Mutating a nanobody against an OmpR/PhoB-type domain

The target is an OmpR/PhoB-type domain-containing protein from Betaproteobacteria.

Target sequence: MAFFIRLELQSQLPVCASWSRTMPSPSPLAEPVPAGRRLRFAGWTLDTGNRTLHHPDGQATRLSRSAHALLTAFLEHPFETLSRERLSSALLRDYTADDRLIDVHVSQIRRRLGRRNDGGAYIRTLRSEGYVFIVPVDVE

Starting nanobody, numbered sequentially rather than by an antibody scheme: EVQLVESGGGLVQAGGSLRLSCVASGITISSRPMAWYRQPPGNERDWVATIASGLTYYADSVKGRFTVSRDNAKNTLYLQMNSLEPEDTATYYCWDYRLRIWGQGTLVTVSS

Folding the sequences together gives this model.
């Protein structure tokens, strides 16, 4: 059982994350995170099934549909630059599709997350390109 | 079909340096978010470093000592490790964020 895995592999690939070790005993190719999964980052947990964000200290808060959709988009694509257009697509068109509102939603997420223990941010602004989530994310 | 193959591990004395390589096949790694993780003996995998879109990110425990980079012509991701400590002993893995795949790992042992 050589699994590292989390990360891996599976038939052979190791996605060490399901996984106390490892990310899961995963398939060779990653799939999109299914609805209802838990996403972990820097001690936080987002439960996508009930839109609940768990603080590292244990306190839980239910997110609005917009905040949940946007945070999920970031957590599914860590370290990727997400344009305002792409973030707007993550919101349901019938509910919120205005690019001008993305900056407000990002600001609200930033305020909720605060600063990391090292003083750094979770979401970085890349001028004229959009936003990037700069913390590793594990799927539970 | 897609593979990540790590190499360059070995035994090194504390204070020493080592460079790990991860050669990719089946994909072109330029501009893809890629990372190094490590798994110390008997422990869970820990994030080490990420390179994405020309930016690099490091775990606090390795900042200033490790440098992640890539050579697009060789389709290879690197981890330069300096000032190695016994706590850096681990199997090091290359990770592709989009495919969520690992390589087989390369063992680094740092002796005191």
């Amino acid at each position: 059982m050589a699994f590292f895995i989390r990360l891996e592999l599976q038939s052979q690939l190791p996605v060490c994350a399901s996984w106390s070790r490892t990310m899961p005993s995963p398939s060779p190719l990653a799939e999109p995170v299914p609805a209802g999964r838990r996403l972990r980052f820097a001690g936080w947990t987002l439960d996508t099934g009930n839109r609940t964000l768990h603080h590292p200290d244990g306190q839980a808060t239910r997110l609005s549909r917009s905040a949940h959709a946007l945070l999920t988009a970031f957590l599914e694509h860590p370290f990727e630059t997400l344009s305002r257009e792409r973030l707007s697509s993550a919101l349901l068109r019938d509910y919120t599709a205005d690019d001008r509102l993305i900056d407000v939603h990002v600001s609200q997420i930033r305020r909720r997350l605060g600063r990391r223990n090292d003083g750094g941010a979770y979401i970085r602004t890349l001028r004229s390109e959009g936003y990037v989530f700069i913390v590793p994310v594990d799927v539970e | 079909e897609v593979q990540l193959v790590e190499s360059g591990g070995g035994l090194v004395q504390a204070g020493g340096s080592l460079r790990l390589s991860c050669v990719a096949s089946g994909i072109t790694i330029s501009s893809r978010p890629m990372a190094w993780y490590r798994q110390p003996p008997g422990n869970e995998r820990d994030w080490v470093a990420t390179i994405a879109s020309g930016l690099t990110y490091y775990a606090d425990s390795v900042k200033g000592r490790f440098t992640v980079s890539r050579d697009n012509a060789k389709n290879t991701l690197y981890l330069q490790m300096n000032s190695l400590e016994p706590e850096d002993t681990a199997t090091y893995y290359c990770w592709d964020y989009r495919l969520r795949i690992w390589g087989q790992g390369t063992l680094v042992t740092v002796s005191s």

Every structure and binding outcome here comes from computation, not experiment.

We begin with T50I, in the binder's CDR2, where threonine rests against target F79. The mutant is predicted to engage the target less strongly than the incumbent, our starting design, which stays. Isoleucine keeps F79 and reaches target P136, but the binder shifts, perhaps because the larger side chain fits poorly.

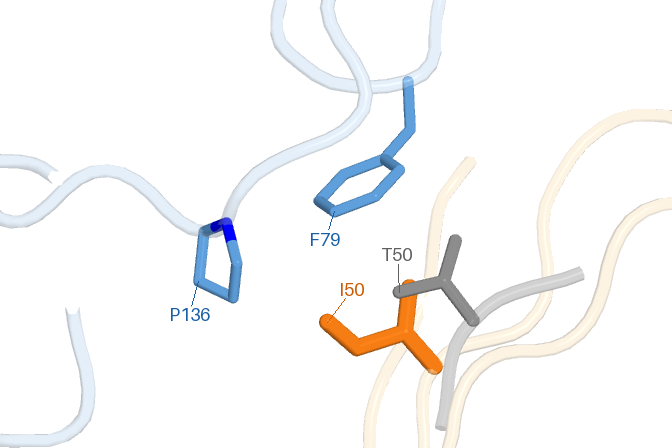
T50I beside target F79 and P136, with the old side chain gray, the new one orange and target residues blue. The close-ups each come from a single predicted structure, whose polar contacts are dashed; the discussion ignores those that don't recur across predictions.

Y57R+Y97I replaces two tyrosines: Y57 in CDR2 lies against target F79 and I134, and Y97 in CDR3 against P78 and F79. The mutant shows far poorer predicted binding and cannot be placed reliably. Losing both rings from this nonpolar patch is a plausible cause, though their shares are unknown.

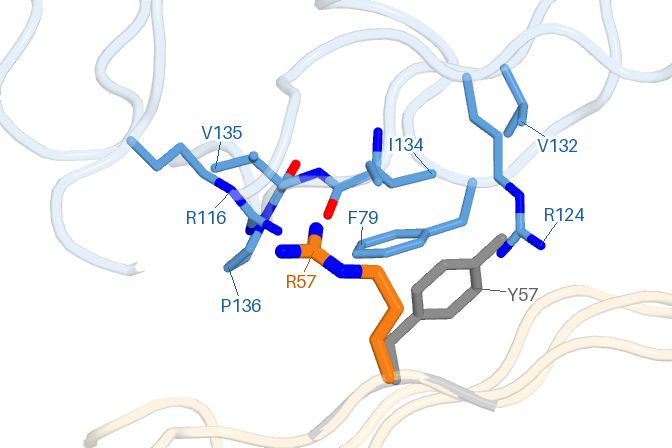
Y57R laid onto the incumbent's pose, near target F79, R124 and I134.

L99R changes a CDR3 leucine that contacts target L29. Predicted engagement persists about unchanged, so the incumbent stands. The binder sits differently and arginine finds no lasting partner, suggesting that the leucine contact is dispensable.

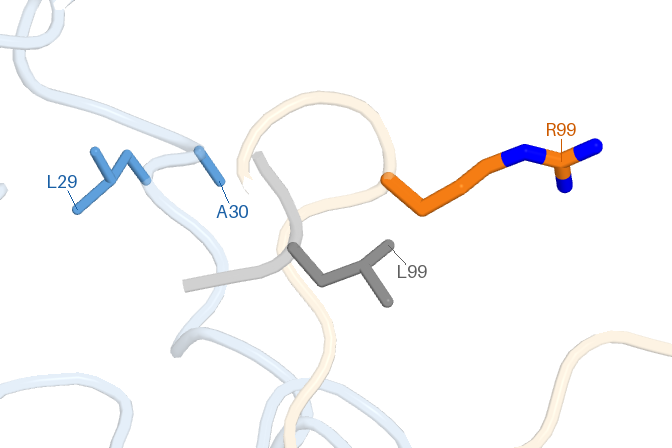
L99R with target L29 and A30.

T50H+Y97R alters the threonine on target F79 and the tyrosine on P78 and F79. Make these mutations and predicted binding goes down sharply. No dependable pose emerges; both new side chains may be awkward neighbours for the target's phenylalanine.

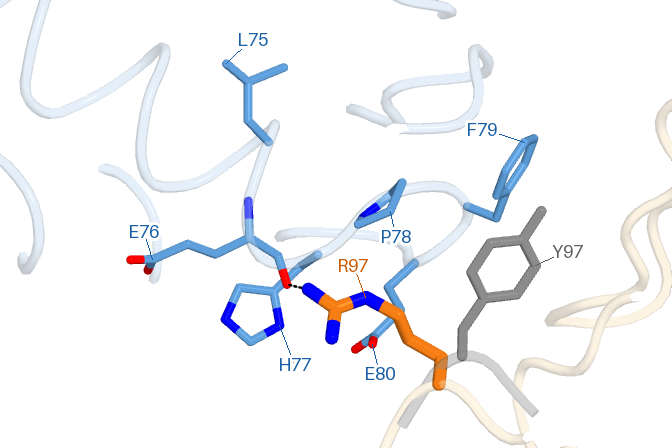
Y97R near target E76, P78, F79 and E80.

R100K swaps a CDR3 arginine that only grazes target V15, V33, E76 and V139. Bearing lysine, the binder is predicted to bind with about the same strength, and the mutation is not kept. In a shifted pose, lysine brushes target A2 and E76, preserving a positive charge near that glutamate.

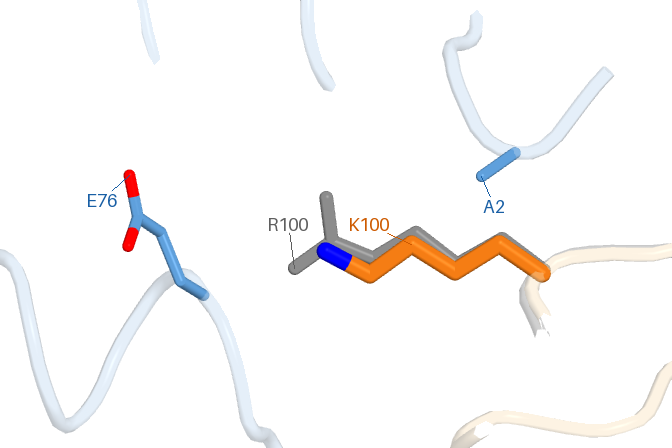
R100K with target A2 and E76, the old binder laid onto the new pose.

R100L puts leucine at the same lightly contacting position. Modelled engagement fades steeply. The binder has no trustworthy placement, which the arginine's faint contacts hardly explain. Since lysine is tolerated, a long, positively charged side chain may be what matters.

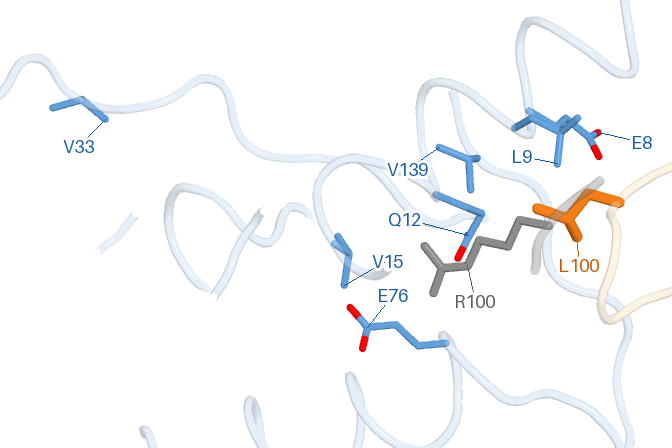
R100L near target V15, V33, E76 and V139.

L55W+R100Y changes that arginine along with CDR2's L55, which skims target R124 and L126. The mutant is predicted to engage far less strongly than the incumbent, and its pose is uncertain. Losing the charge at 100 could suffice, so tryptophan cannot be judged separately.

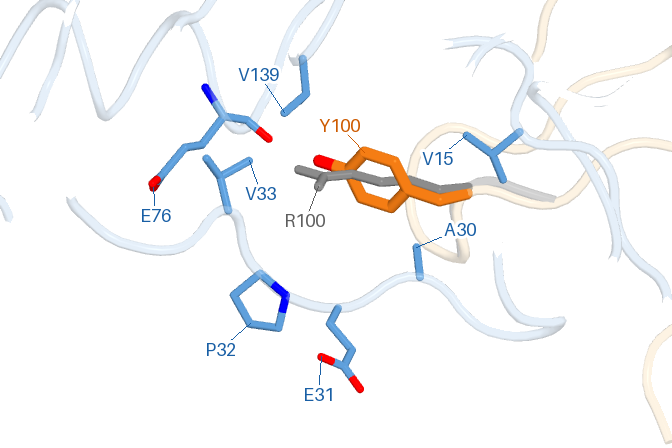
R100Y laid onto the incumbent's pose, near target V15, V33 and E76.

Y97R+R100Q replaces the tyrosine on target P78 and F79 and the arginine near E76. It shows much poorer computed binding, with no settled pose. A new arginine at 97 apparently cannot compensate for the one removed, although either mutation could be responsible.

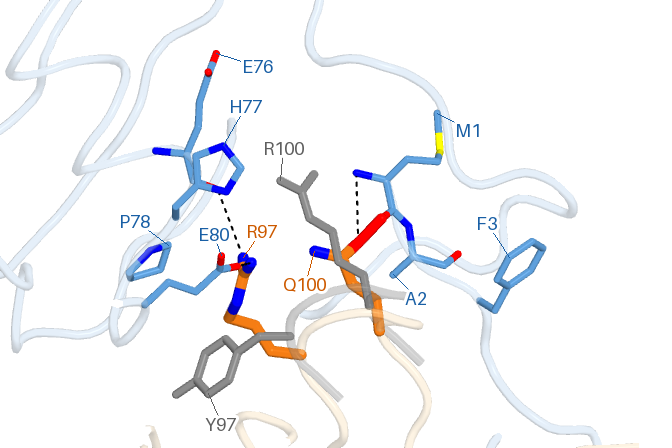
Y97R+R100Q near target E76, H77, P78 and E80.

R100V+I101V shortens the same arginine and its CDR3 neighbour, which lightly brushes target L7 and V15. Predicted engagement wanes drastically, and the complex is again poorly defined. Every mutant so far lacking a positive charge at 100 has fared this way, though only R100L isolates the position.

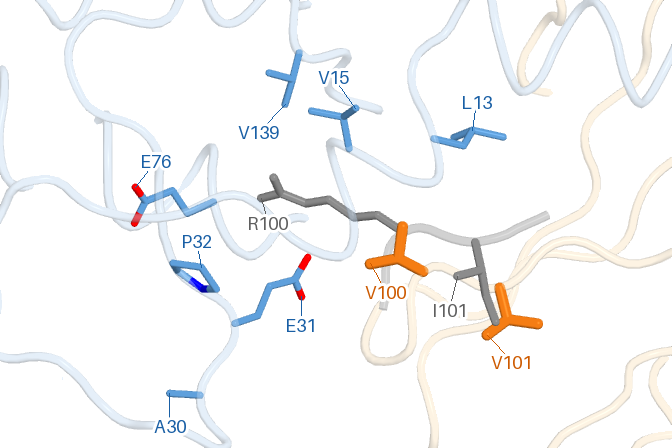
R100V+I101V near target V15, E76 and V139.

S31T adds a methyl group to a CDR1 serine with no regular target contact. With this mutation, predicted binding stays roughly put, and the starting design remains the incumbent. The pose moves, but threonine finds no partner either, consistent with a position outside the interface.

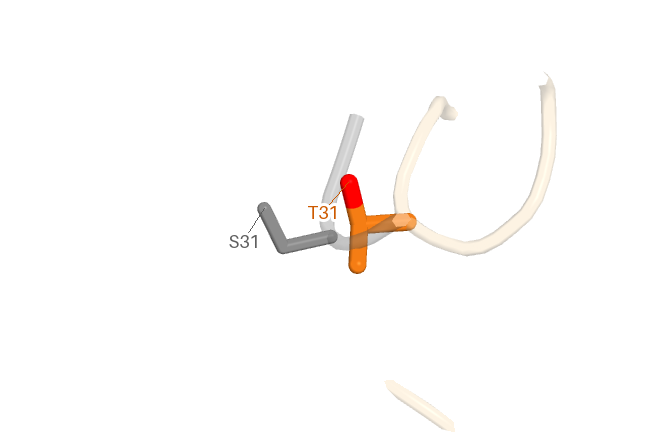
S31T, with no target residue close enough to draw.

P33N+Y57N replaces the CDR1 proline that sits against target F79 and E80, and the tyrosine on F79 and I134. Bearing both asparagines, the binder is predicted to bind far less strongly. It has no reliable pose, probably because these polar side chains remove nonpolar cover from F79.

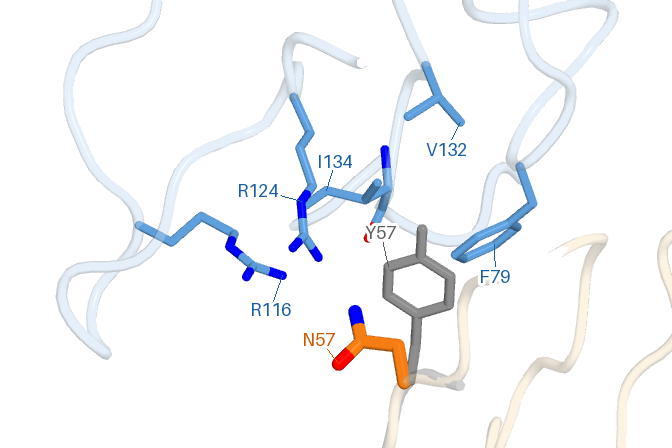
Y57N laid onto the incumbent's pose, near target F79, R124 and I134.

A52N+Y97N changes a CDR2 alanine touching target F79 and the tyrosine on P78 and F79. Modelled engagement intensifies greatly, and this mutant becomes the incumbent. N52 hydrogen-bonds to the backbone of target F79, and N97 to that of P78. As the binder resettles, its framework W47 meets F79 and its L55 settles against target L126. Short amides seem well suited to this accessible stretch of main chain, though neither can take sole credit.

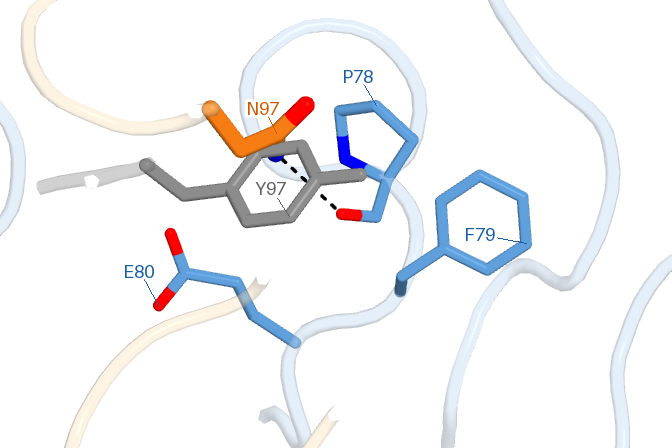
Y97N beside target P78, F79 and E80.

L99R is now tried on this background, where the leucine has no persistent target contact. The mutant is predicted to engage more strongly than the incumbent and replaces it. R99 has no steady partner either, but in the adjusted pose the binder's R100 hydrogen-bonds to the backbone of target E31. The benefit looks indirect and dependent on context, since the same mutation was neutral earlier.

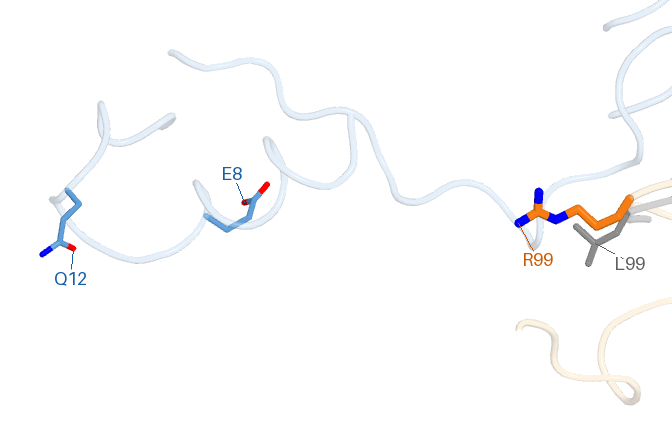
L99R with target E8 and Q12.

Y57M alone replaces the tyrosine on target F79 and I134. The mutant shows far poorer predicted binding and cannot be positioned with confidence. Methionine is nonpolar, so greasiness seems insufficient; together with the arginine and asparagine mutants, this points to a need for tyrosine's flat ring, or possibly its hydroxyl.

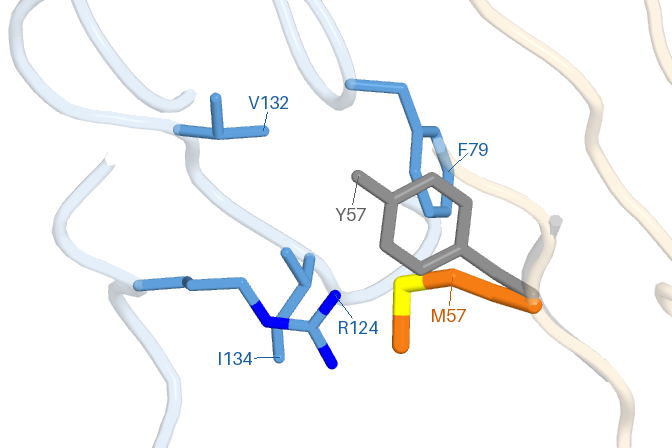
Y57M laid onto the incumbent's pose, near target F79, V132 and I134.

M34I+G54S changes a residue in CDR1 and another in CDR2, neither in steady contact with the target. Predicted engagement intensifies, and both mutations are carried forward. The new side chains also lack stable contacts, but the pose shifts and the binder's N97 gains a hydrogen bond to the backbone of target E76. Either mutation might subtly reshape the loops; the contacts do not say how.

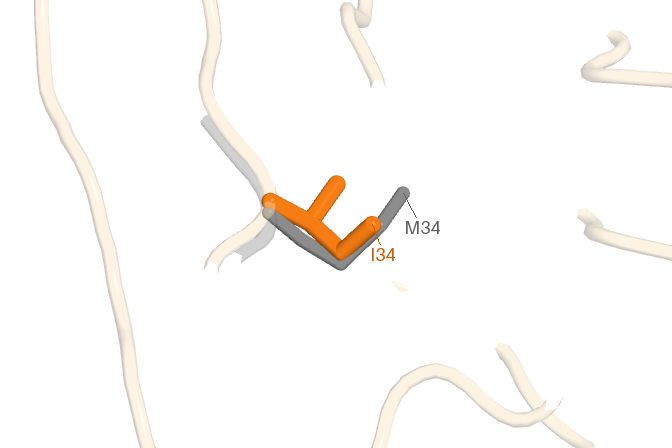
M34I, with no target residue near enough to draw.

P33T replaces the proline against target F79 and E80. Make this mutation and predicted binding goes down a long way. The binder moves, and both T33 and N97 hydrogen-bond to target E80, while N97 loses the E76 backbone and the binder's R98 loses its salt bridge to E80. The new bonds seem a poor trade for that network and for proline's rigid fit against F79.

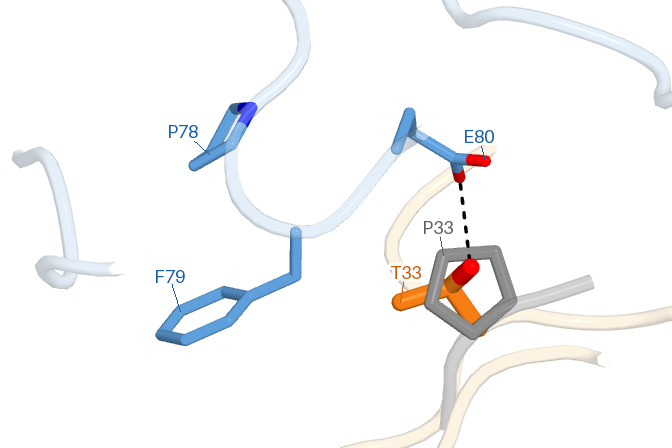
P33T with target P78, F79 and E80, the old binder laid onto the new pose.

N97Y+R99L restores two starting residues, replacing the asparagine that bonds to the target's E76 backbone and touches P78, and an arginine without a steady partner. Bearing both, the binder is predicted to bind less strongly, so the incumbent stays. In a shifted pose, Y97 lies against target P78 and F79, and L99 makes no lasting contact. The lost hydrogen bond may contribute, but so may undoing L99R.

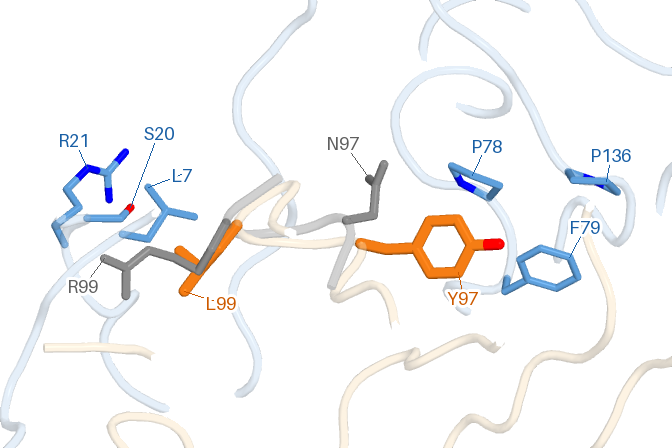
N97Y+R99L with target P78, F79 and P136, the old binder laid onto the new pose.

The best design is therefore M34I+A52N+G54S+Y97N+L99R, with a confidently modelled interface and far better predicted binding than the start.

Final sequence: EVQLVESGGGLVQAGGSLRLSCVASGITISSRPIAWYRQPPGNERDWVATINSSLTYYADSVKGRFTVSRDNAKNTLYLQMNSLEPEDTATYYCWDNRRRIWGQGTLVTVSS

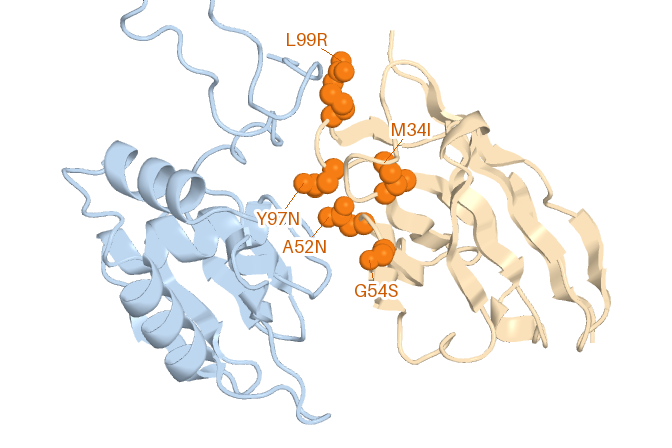
The final complex, with the target pale blue, the binder pale orange and side chains that differ from the start as orange spheres.

The predictions favor a binder that surrounds target F79 with close-fitting side chains: proline at 33, tryptophan at 47, threonine at 50 and tyrosine at 57. Binder W47 and Y57 extend this surface to target P136 and I134, and L55 covers L126. Alongside it, they favor asparagines at 52 and 97, introduced together, which bond to the target backbone at F79 and E76.

CDR3 does best with positive charge. Its R98 pairs with target E80 and leans on L29, R100 reaches the E31 backbone, and R99 seems to help indirectly once the asparagines are present. The I34 and S54 pair also helps without steady contact. The predictions argue against enlarging T50, replacing P33 or Y57, removing the charge at 100, or adding hydrogen bonds to target E80 at the expense of its salt bridge.